A phenylalanine on one helix of our target, a bacterial cyclase, presents its flat, greasy ring to an incoming nanobody. Around it, hydrophobic residues from helices and strands mingle with arginines and aspartates. Every structure and outcome here is computed rather than measured, with binding judged from predicted interfaces.

The target: MPFVVRIEHSVPSFEKWKQAFDGDPADRKGSGVRRYQILRPQDDPNYVMIDLEFDTAGDAERFLRALERIWSGAGKAFMHNARARVAARVEAKEL

The starting nanobody: DVQLVESGGGLVQAGGSLRLSCAASGFTYGILVMYWGRQAPGKGREWVSGILLFLGLTAYASSVKGRFTISRDNAKNTLYLQMNNLKPEDTALYYCVKETVRIGGDGDVEGDIDYWGQGTQVTVSS

Backbone model:
Amino acid sequence: MPFVVRIEHSVPSFEKWKQAFDGDPADRKGSGVRRYQILRPQDDPNYVMIDLEFDTAGDAERFLRALERIWSGAGKAFMHNARARVAARVEAKEL
Amino acid sequence: DVQLVESGGGLVQAGGSLRLSCAASGFTYGILVMYWGRQAPGKGREWVSGILLFLGLTAYASSVKGRFTISRDNAKNTLYLQMNNLKPEDTALYYCVKETVRIGGDGDVEGDIDYWGQGTQVTVSS
């Protein structure tokens, strides 16, 4: 059953942010991410919602702990109003 | 091991521009922050601008926002700081830092790891 780290935050410019994200200098695959999606609220184009999918709860939780540690230290200047949490996929269904 | 080498400093007139480079060697996986700090003579260190690489987030100190732009060239593993409209108060030794978390053999977060450059001098004359 896949597990998701859901991350949400504001960006000053979506286009500049997306370019930086796409560069993947941290190697998301090598860090355990199997799949991801990026959502953008239609009523707030400078806000992003990112789901990072992991194979196990343990991998997702380790990722979240690492993010929280960076974010409480060197990364705290970046994470204003940012949120992240682990979720399990309970159901996905095509009708 | 990670090594960081800054370049691009120098003497410039107020209102001018410089671009600093921080060339990184070595490689780290995971959630990474790279940032520029500066230290003026007789003052403490000041955080200037950074990027959280995994998520593509950037941030700026209020004193430089709108004038400085941080960027990264992933192919060259190089961090840049474009500094425009420089002021005498921007005079400082500028250094780059790379920081991540240490993951233990059991997968638990065991602390922070940081790597520091030696710095490059920027002097802005009036």

Numbering runs sequentially along each chain rather than following an antibody scheme. Each design is built on, and compared with, the baseline, meaning the best design so far.

## Design 1: position 29

Q: Would Tyr29Thr tighten or loosen the grip on the target?

A: Loosen it, the prediction says. Tyr29 in CDR1 rests against the target's Asp27, whereas the shorter threonine finds no lasting partner. CDR2 also loses contacts with target Pro25 and Ala26, suggesting that the ring helps seat the neighbouring loop.

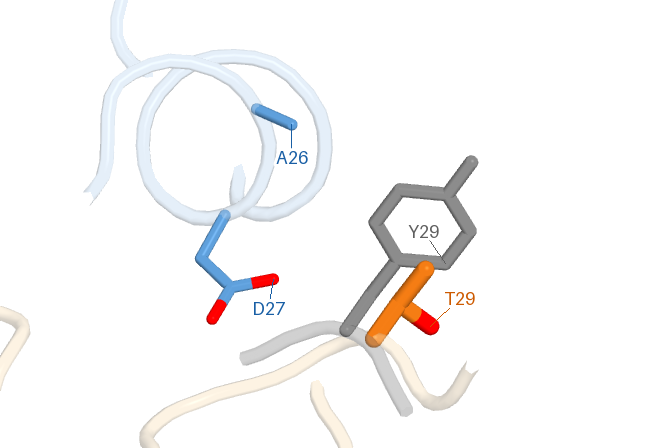
Tyr29Thr near target Ala26 and Asp27, with the old side chain gray, the new one orange and the target's residues blue. Here and below, any dashes link polar atoms that lie close in one sampled model; the text counts only contacts that most of the models share.

## Design 2: position 55

Q: Might Leu55Arg make this a weaker binder?

A: Yes, far weaker by prediction. Leu55 in CDR2 packs against target Ile7 and hydrogen-bonds through its backbone to Trp17. With arginine, no reliable pose emerges. A long, charged side chain probably suits these greasy surroundings poorly.

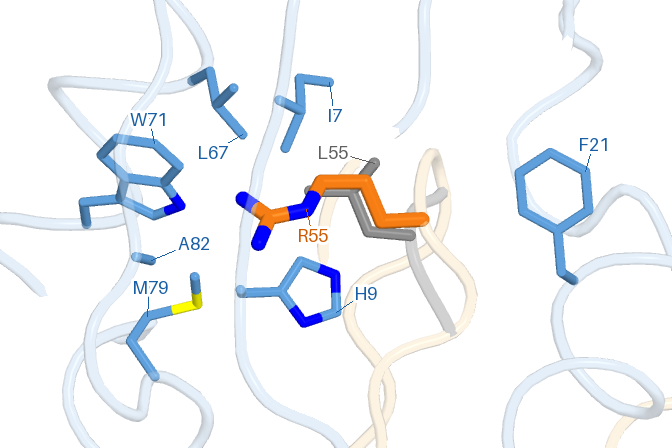
Leu55Arg among target Ile7, His9, Phe21, Leu67 and Trp71.

## Design 3: positions 54, 58 and 111

Q: What's the verdict on Phe54Ser, Thr58Ile and Gly111Ser?

A: Unfavourable, with weaker predicted binding. Phe54 in CDR2 lies against the target's Ala26, Arg28, Leu52 and Phe63, with a backbone hydrogen bond to Arg28. Serine loses that bond and only grazes the surface. Position 58 brushes target Phe78 either way, Ser111 in CDR3 skims Arg69, and the binder's Leu55 gains Leu67. The losses at 54 are a plausible cause, though not an isolated one.

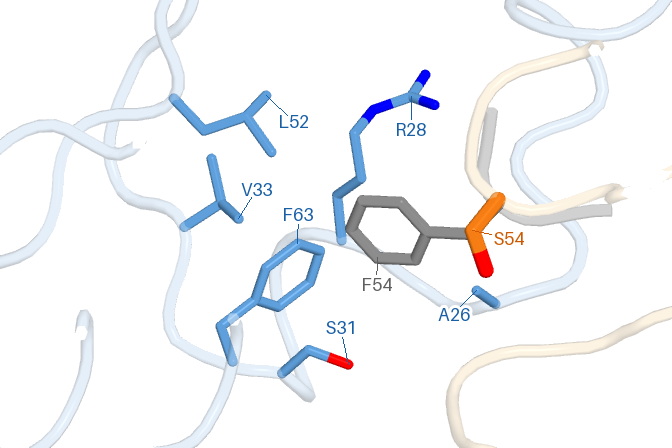
Phe54Ser with target Ala26, Arg28, Leu52 and Phe63.

## Design 4: position 52

Q: If we introduce Leu52Ile, should we expect the binder to improve?

A: No, expect a decline. The binder's Leu52, in CDR2, sits against target Phe78, and the isoleucine version cannot be placed with confidence. Isoleucine is just as greasy but branches nearer the backbone, so shape may matter here.

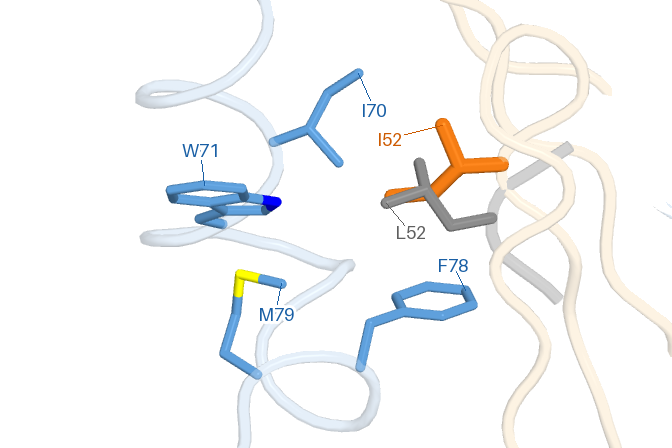
Leu52Ile beside target Ile70, Trp71, Phe78 and Met79.

## Design 5: positions 27, 30 and 53

Q: Where does the Phe27Val, Gly30Thr and Leu53Asp variant land relative to the baseline?

A: Below it, as modelled. In the baseline, CDR1's Phe27 grazes target Asp27, Gly30 makes a backbone hydrogen bond to Ser31, and CDR2's Leu53 leans on Pro25. The variant has no dependable pose, so its contacts cannot tell us which substitution is responsible.

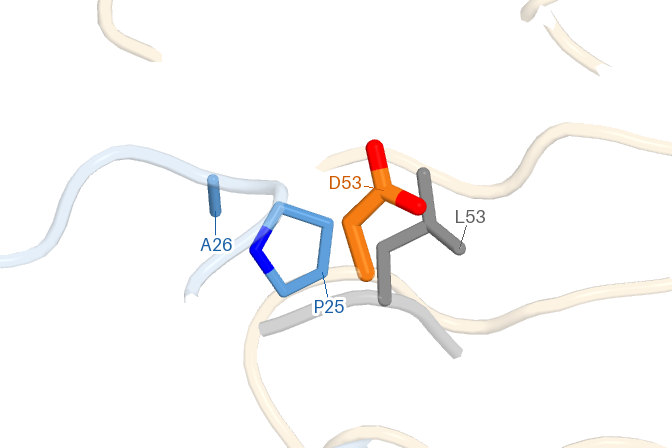
Leu53Asp next to target Pro25 and Ala26.

## Design 6: positions 32, 54 and 58

Q: Would Leu32Thr, Phe54Ala and Thr58Ile tighten or loosen the grip?

A: Tighten it, by prediction, and all three enter the baseline. In CDR1, position 32 trades packing on target Ala26 for a backbone hydrogen bond to Asp27. Ala54 gives up the ring's broad packing but, unlike the earlier serine, keeps the backbone bond to Arg28. Ile58 still only brushes Phe78, and the binder's Leu55 gains Leu67. The ring evidently isn't essential, though no single substitution can claim the gain.

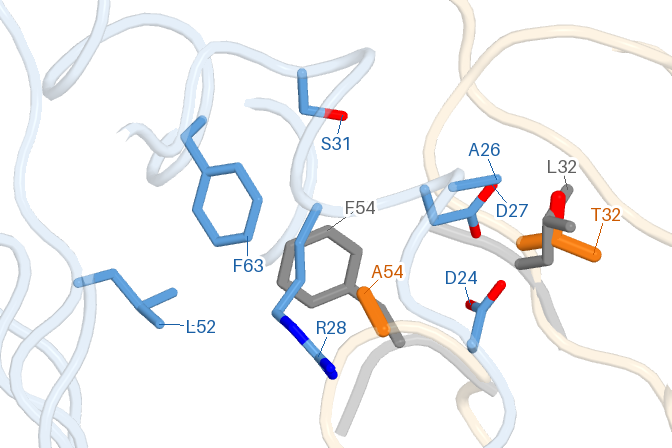
Phe54Ala and Leu32Thr with target Ala26, Asp27, Arg28 and Phe63.

## Design 7: position 103

Q: Does Ile103Val make this a weaker binder?

A: Not weaker; predicted to be stronger, in fact, so it stays. Ile103 in CDR3 touches target Arg62 and Ala66, and valine adds Arg65. Elsewhere, framework Arg72 forms a salt bridge with target Asp24, which framework Asn74 now touches too. The smaller side chain may let the whole nanobody settle more snugly.

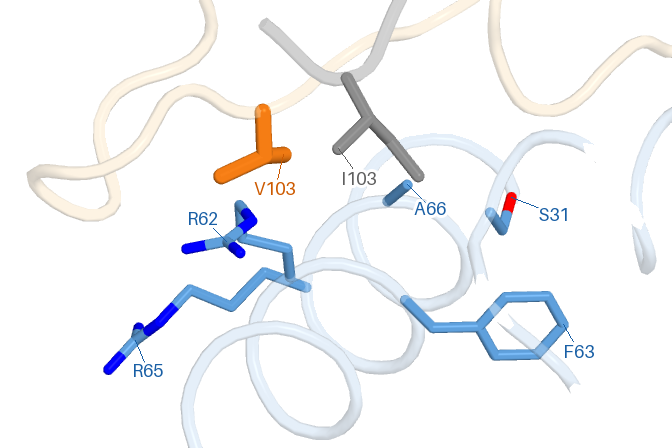
Ile103Val against target Arg62, Arg65 and Ala66.

## Design 8: position 32

Q: What's the verdict on Thr32Val?

A: Strongly unfavourable, with much weaker computed binding. In this baseline, Thr32 hydrogen-bonds to target Asp27 through both backbone and side chain. Valine has nearly the same shape but no hydroxyl, and it barely reaches Asp27. The binder's Tyr29 also loses a hydrogen bond to the backbone of target Gly30, and Asn74 leaves Asp24. The hydroxyl appears to anchor this edge.

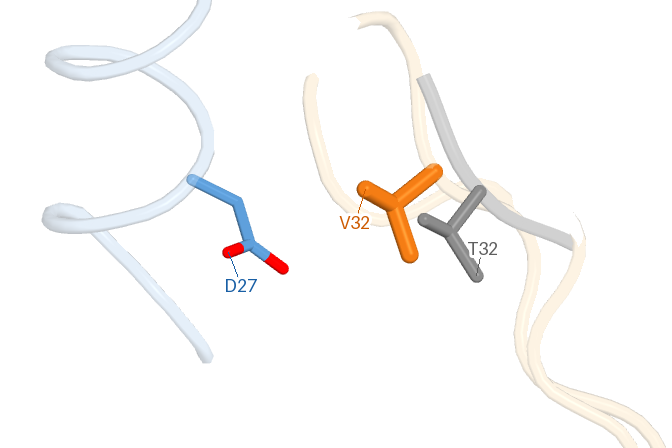
Thr32Val beside target Asp27.

## Design 9: positions 52, 54 and 57

Q: If we introduce Leu52Phe, Ala54Ile and Leu57Ile in CDR2, should we expect improvement?

A: No, expect a decline. Phe52 adds target Ile70 and Met79 to leucine's Leu67 and Phe78. Ile54 adds packing on Arg28, and Ile57 reaches Met79 while keeping His9 and Phe78. Yet the binder's Thr32 loses its bonds to Asp27, and Tyr29 its bond to Gly30. Extra bulk may win greasy contacts at the expense of polar ones.

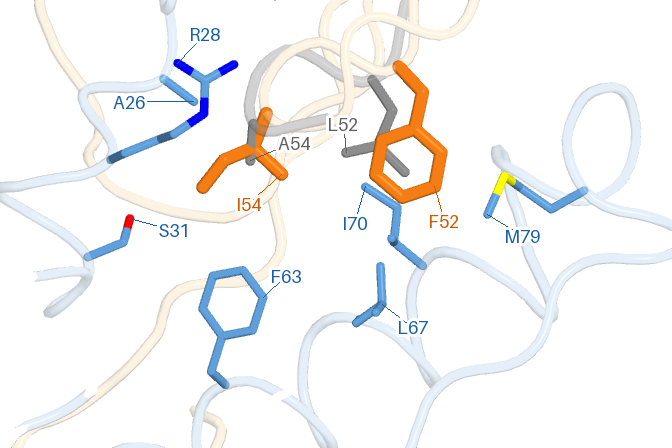
Ala54Ile and Leu52Phe with target Arg28, Phe63, Leu67, Ile70 and Met79.

## Design 10: position 107

Q: Where does Gly107Arg land relative to the baseline?

A: Far below it in the prediction. Gly107 in CDR3 skims target Arg65, while arginine holds no steady contact. Over in CDR1, Tyr29 lets go of target Gly30, and Thr32 loses its backbone bond to Asp27. Repulsion from the target's arginines or lost loop flexibility could be responsible, but the contacts don't settle it.

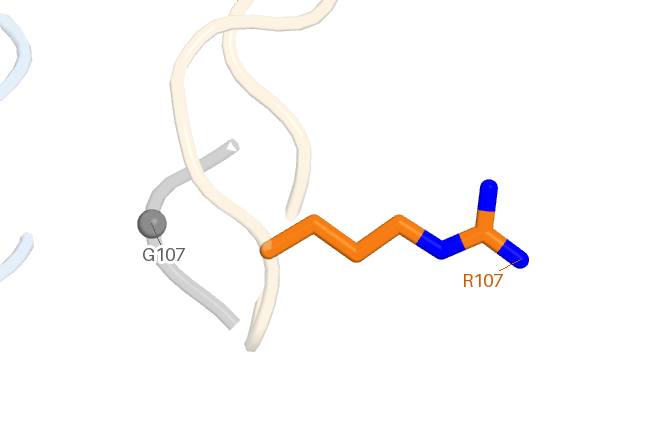
Gly107Arg, with the old binder laid onto the new pose and no target residue near enough to draw.

## Design 11: position 57

Q: Would Leu57Ser tighten or loosen the grip?

A: Tighten it, the model says, and serine joins the baseline. Leu57 touches target His9 and Phe78; serine keeps only Phe78. In return, framework Trp47 packs against target Ala74 and hydrogen-bonds to its backbone, while the binder's Leu55 gains Phe63. Trimming this side chain may let its neighbours move closer.

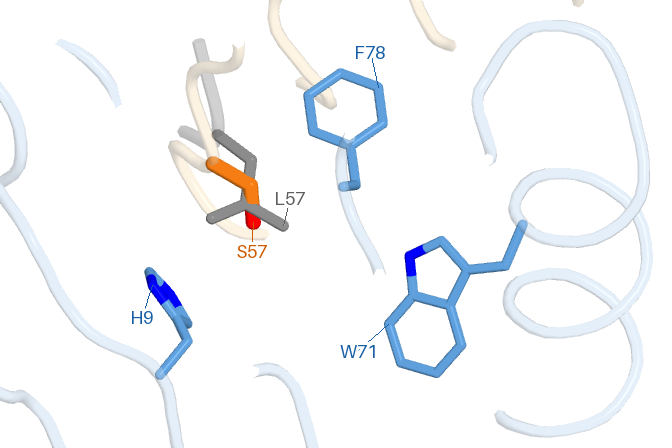
Leu57Ser near target His9, Trp71 and Phe78.

## Design 12: positions 35, 107 and 112

Q: Might Tyr35Gly, Gly107Leu and Asp112Glu make this a weaker binder?

A: Yes, a much weaker one is predicted. Removing CDR1's Tyr35 ring ends its contact with target Ala74. In CDR3, Leu107 grazes Arg62 instead of Arg65, and Glu112 touches Arg69 without aspartate's salt bridge, so equal charge need not mean equal pairing. The binder's Thr32, Trp47 and Leu55 lose contacts too, and blame cannot be assigned to one substitution.

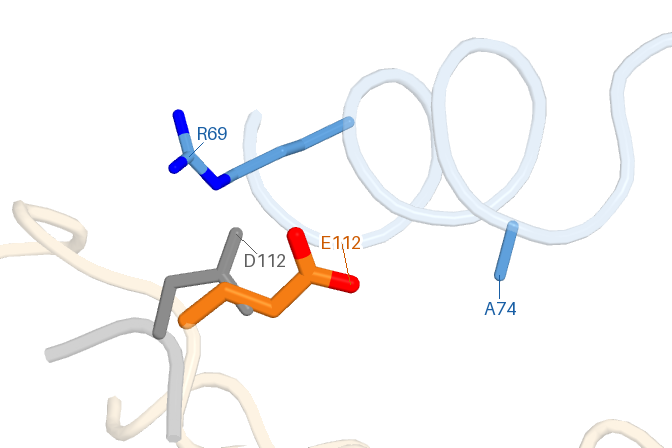
Asp112Glu with target Arg69 and Ala74.

## Design 13: positions 52, 57 and 104

Q: What's the verdict on Leu52Asp, Ser57Ala and Gly104Asp?

A: Unfavourable; modelled binding weakens. Asp52 swaps packing on target Leu67 and Phe78 for a hydrogen bond to Trp71. Ala57 touches His9 as well as Phe78, and position 104 in CDR3 only brushes Arg62 either way. The binder's Thr32 loses its bonds to Asp27. Putting a charge among greasy residues may cost more than the new bond repays, though that substitution isn't tested alone.

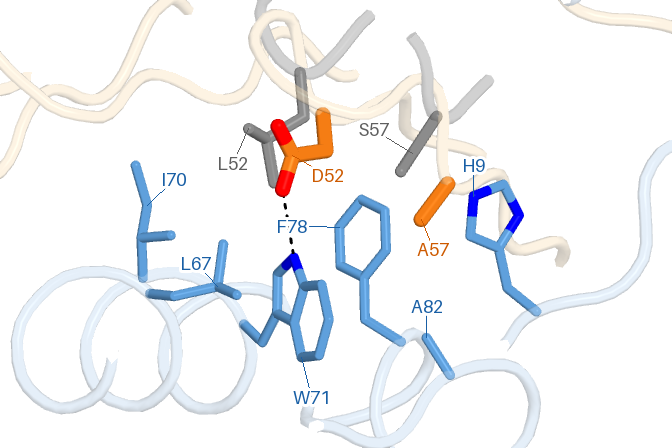
Leu52Asp and Ser57Ala with target His9, Leu67, Trp71 and Phe78.

## Design 14: positions 33, 54 and 101

Q: If we introduce Val33Thr, Ala54Leu and Val101Ile, should we expect improvement?

A: No, expect a steep decline. Thr33 in CDR1 keeps target Phe78 but loses Ile70, and Ile101 in CDR3 keeps Arg69 and Ile70 but loses Ala66. Leu54 adds packing on Asp27 and Arg28, while the binder's Tyr35 and Trp47 both leave Ala74. Together, the substitutions seem to unseat the nanobody from the helices.

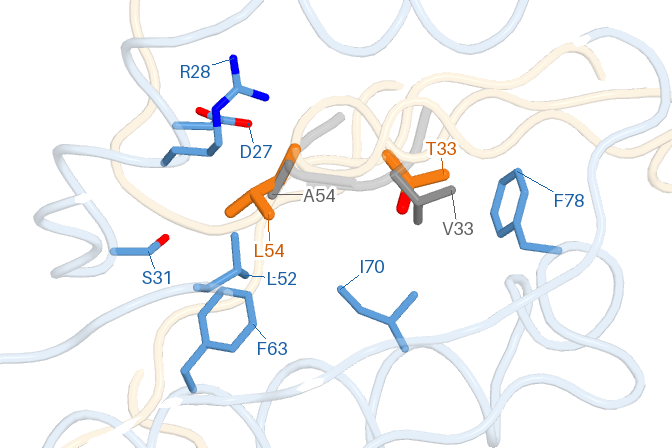
Ala54Leu and Val33Thr with target Asp27, Arg28, Phe63, Ile70 and Phe78.

## Design 15: position 106

Q: Where does Asp106Ser land relative to the baseline?

A: Below it, as computed. Neither residue at this CDR3 position keeps in touch with the target, so contacts don't explain the drop. A longer-range attraction between aspartate and the target's arginines is one possibility.

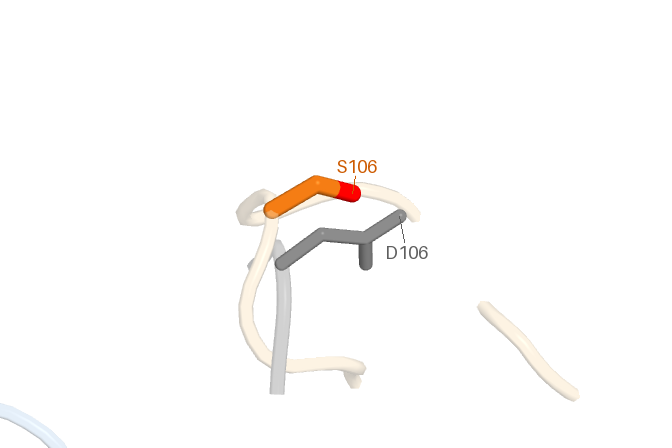
Asp106Ser, with no target residue close enough to draw.

## Design 16: positions 31, 50 and 55

Q: Would Ile31Gly, Gly50Pro and Leu55Phe tighten or loosen the grip?

A: Loosen it greatly, by prediction, leaving no trustworthy pose. In the baseline, CDR1's Ile31 rests on target Phe63, Ala66 and Ile70, CDR2's Gly50 skims Phe78, and Leu55 nestles against Ile7, Phe63 and Leu67. Glycine strips away packing, proline constrains the backbone and phenylalanine adds bulk; any could be at fault.

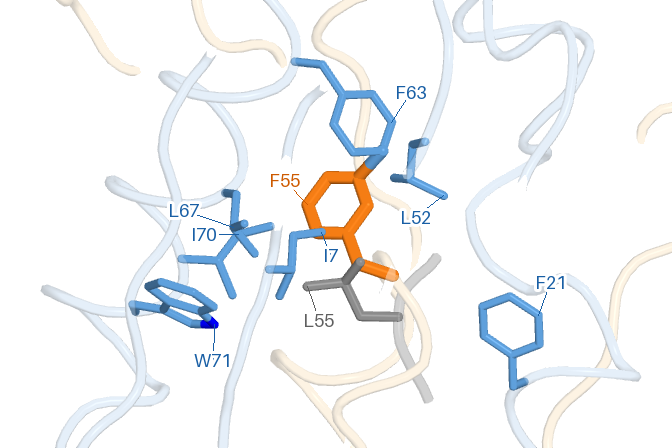
Leu55Phe among target Ile7, Phe21, Phe63, Leu67 and Trp71.

## Design 17: position 54

Q: Does Ala54Ile on its own make this a weaker binder?

A: Yes, far weaker in the model. Isoleucine retains alanine's contact with target Phe63 and backbone bond to Arg28, and adds packing on Asp27 and Arg28. However, the binder's Thr32 loses its bonds to Asp27, as in design 9, and Trp47 loses its packing on Ala74. With threonine at 32, a larger residue at 54 probably crowds that polar anchor.

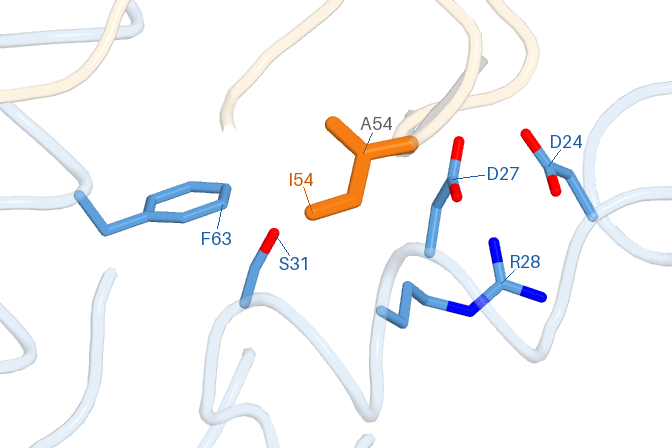
Ala54Ile with target Asp27, Arg28 and Phe63.

## Design 18: positions 99, 105 and 108

Q: What's the verdict on Glu99Gln, Gly105Asp and Asp108Tyr in CDR3?

A: Favourable: predicted binding improves, and all three are kept. Gln99 drops glutamate's faint contact with target Ala74, Asp105 grazes Arg62 as glycine did, and Tyr108 newly brushes Arg65. The binder's Tyr35 also leaves Ala74. These small shifts don't explain the gain, and no substitution can be singled out.

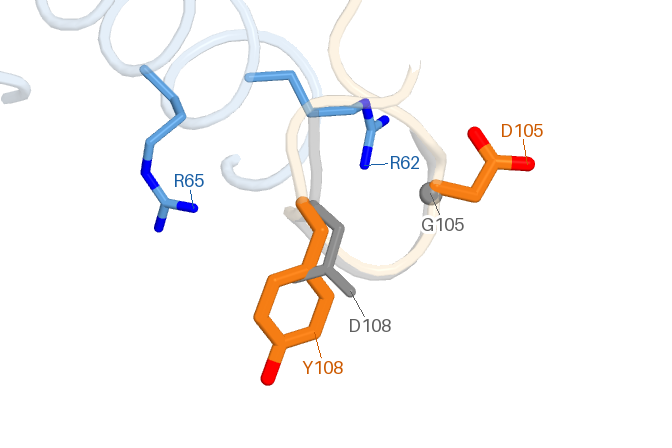
Gly105Asp and Asp108Tyr near target Arg62 and Arg65.

## What this target wants

Design 18 is the best overall, with a confidently modelled interface and far better predicted binding than the start. It carries Leu32Thr, Phe54Ala, Leu57Ser, Thr58Ile, Glu99Gln, Ile103Val, Gly105Asp and Asp108Tyr.

The final nanobody: DVQLVESGGGLVQAGGSLRLSCAASGFTYGITVMYWGRQAPGKGREWVSGILLALGSIAYASSVKGRFTISRDNAKNTLYLQMNNLKPEDTALYYCVKQTVRVGDDGYVEGDIDYWGQGTQVTVSS

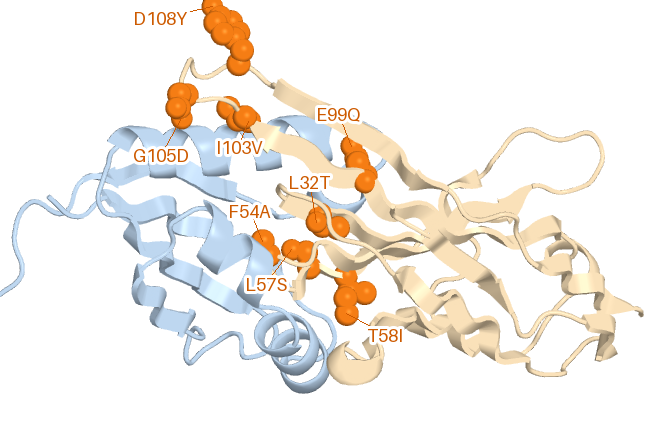
The whole final complex, target pale blue and binder pale orange, with side chains that differ from the start as orange spheres.

The predictions favour a closely fitted hydrophobic centre. The binder's Ile31, Val33, Leu52, Leu55 and Val101 cover the target's Ile7, Phe63, Ala66, Leu67, Ile70 and Phe78, with Trp47 alongside on Ala74, Ala77 and Phe78. Leucine is preferred at 52 and 55, where every design with a replacement fares worse.

Around that centre, they favour polar partners: the hydroxyl of the binder's Thr32 for target Asp27, Arg72 for target Asp24, and Asp112 for target Arg69. Modest side chains do well elsewhere on the binder, namely alanine at 54 when paired with Thr32, serine at 57, valine at 103 and glycine at 107. Tyr29 and Asp106 are also worth keeping.

The predictions argue against charge in the greasy centre, large residues at 107, and added bulk at 54. Above all, they discourage extra packing that comes at the cost of Thr32's hydrogen bonds to the target's Asp27.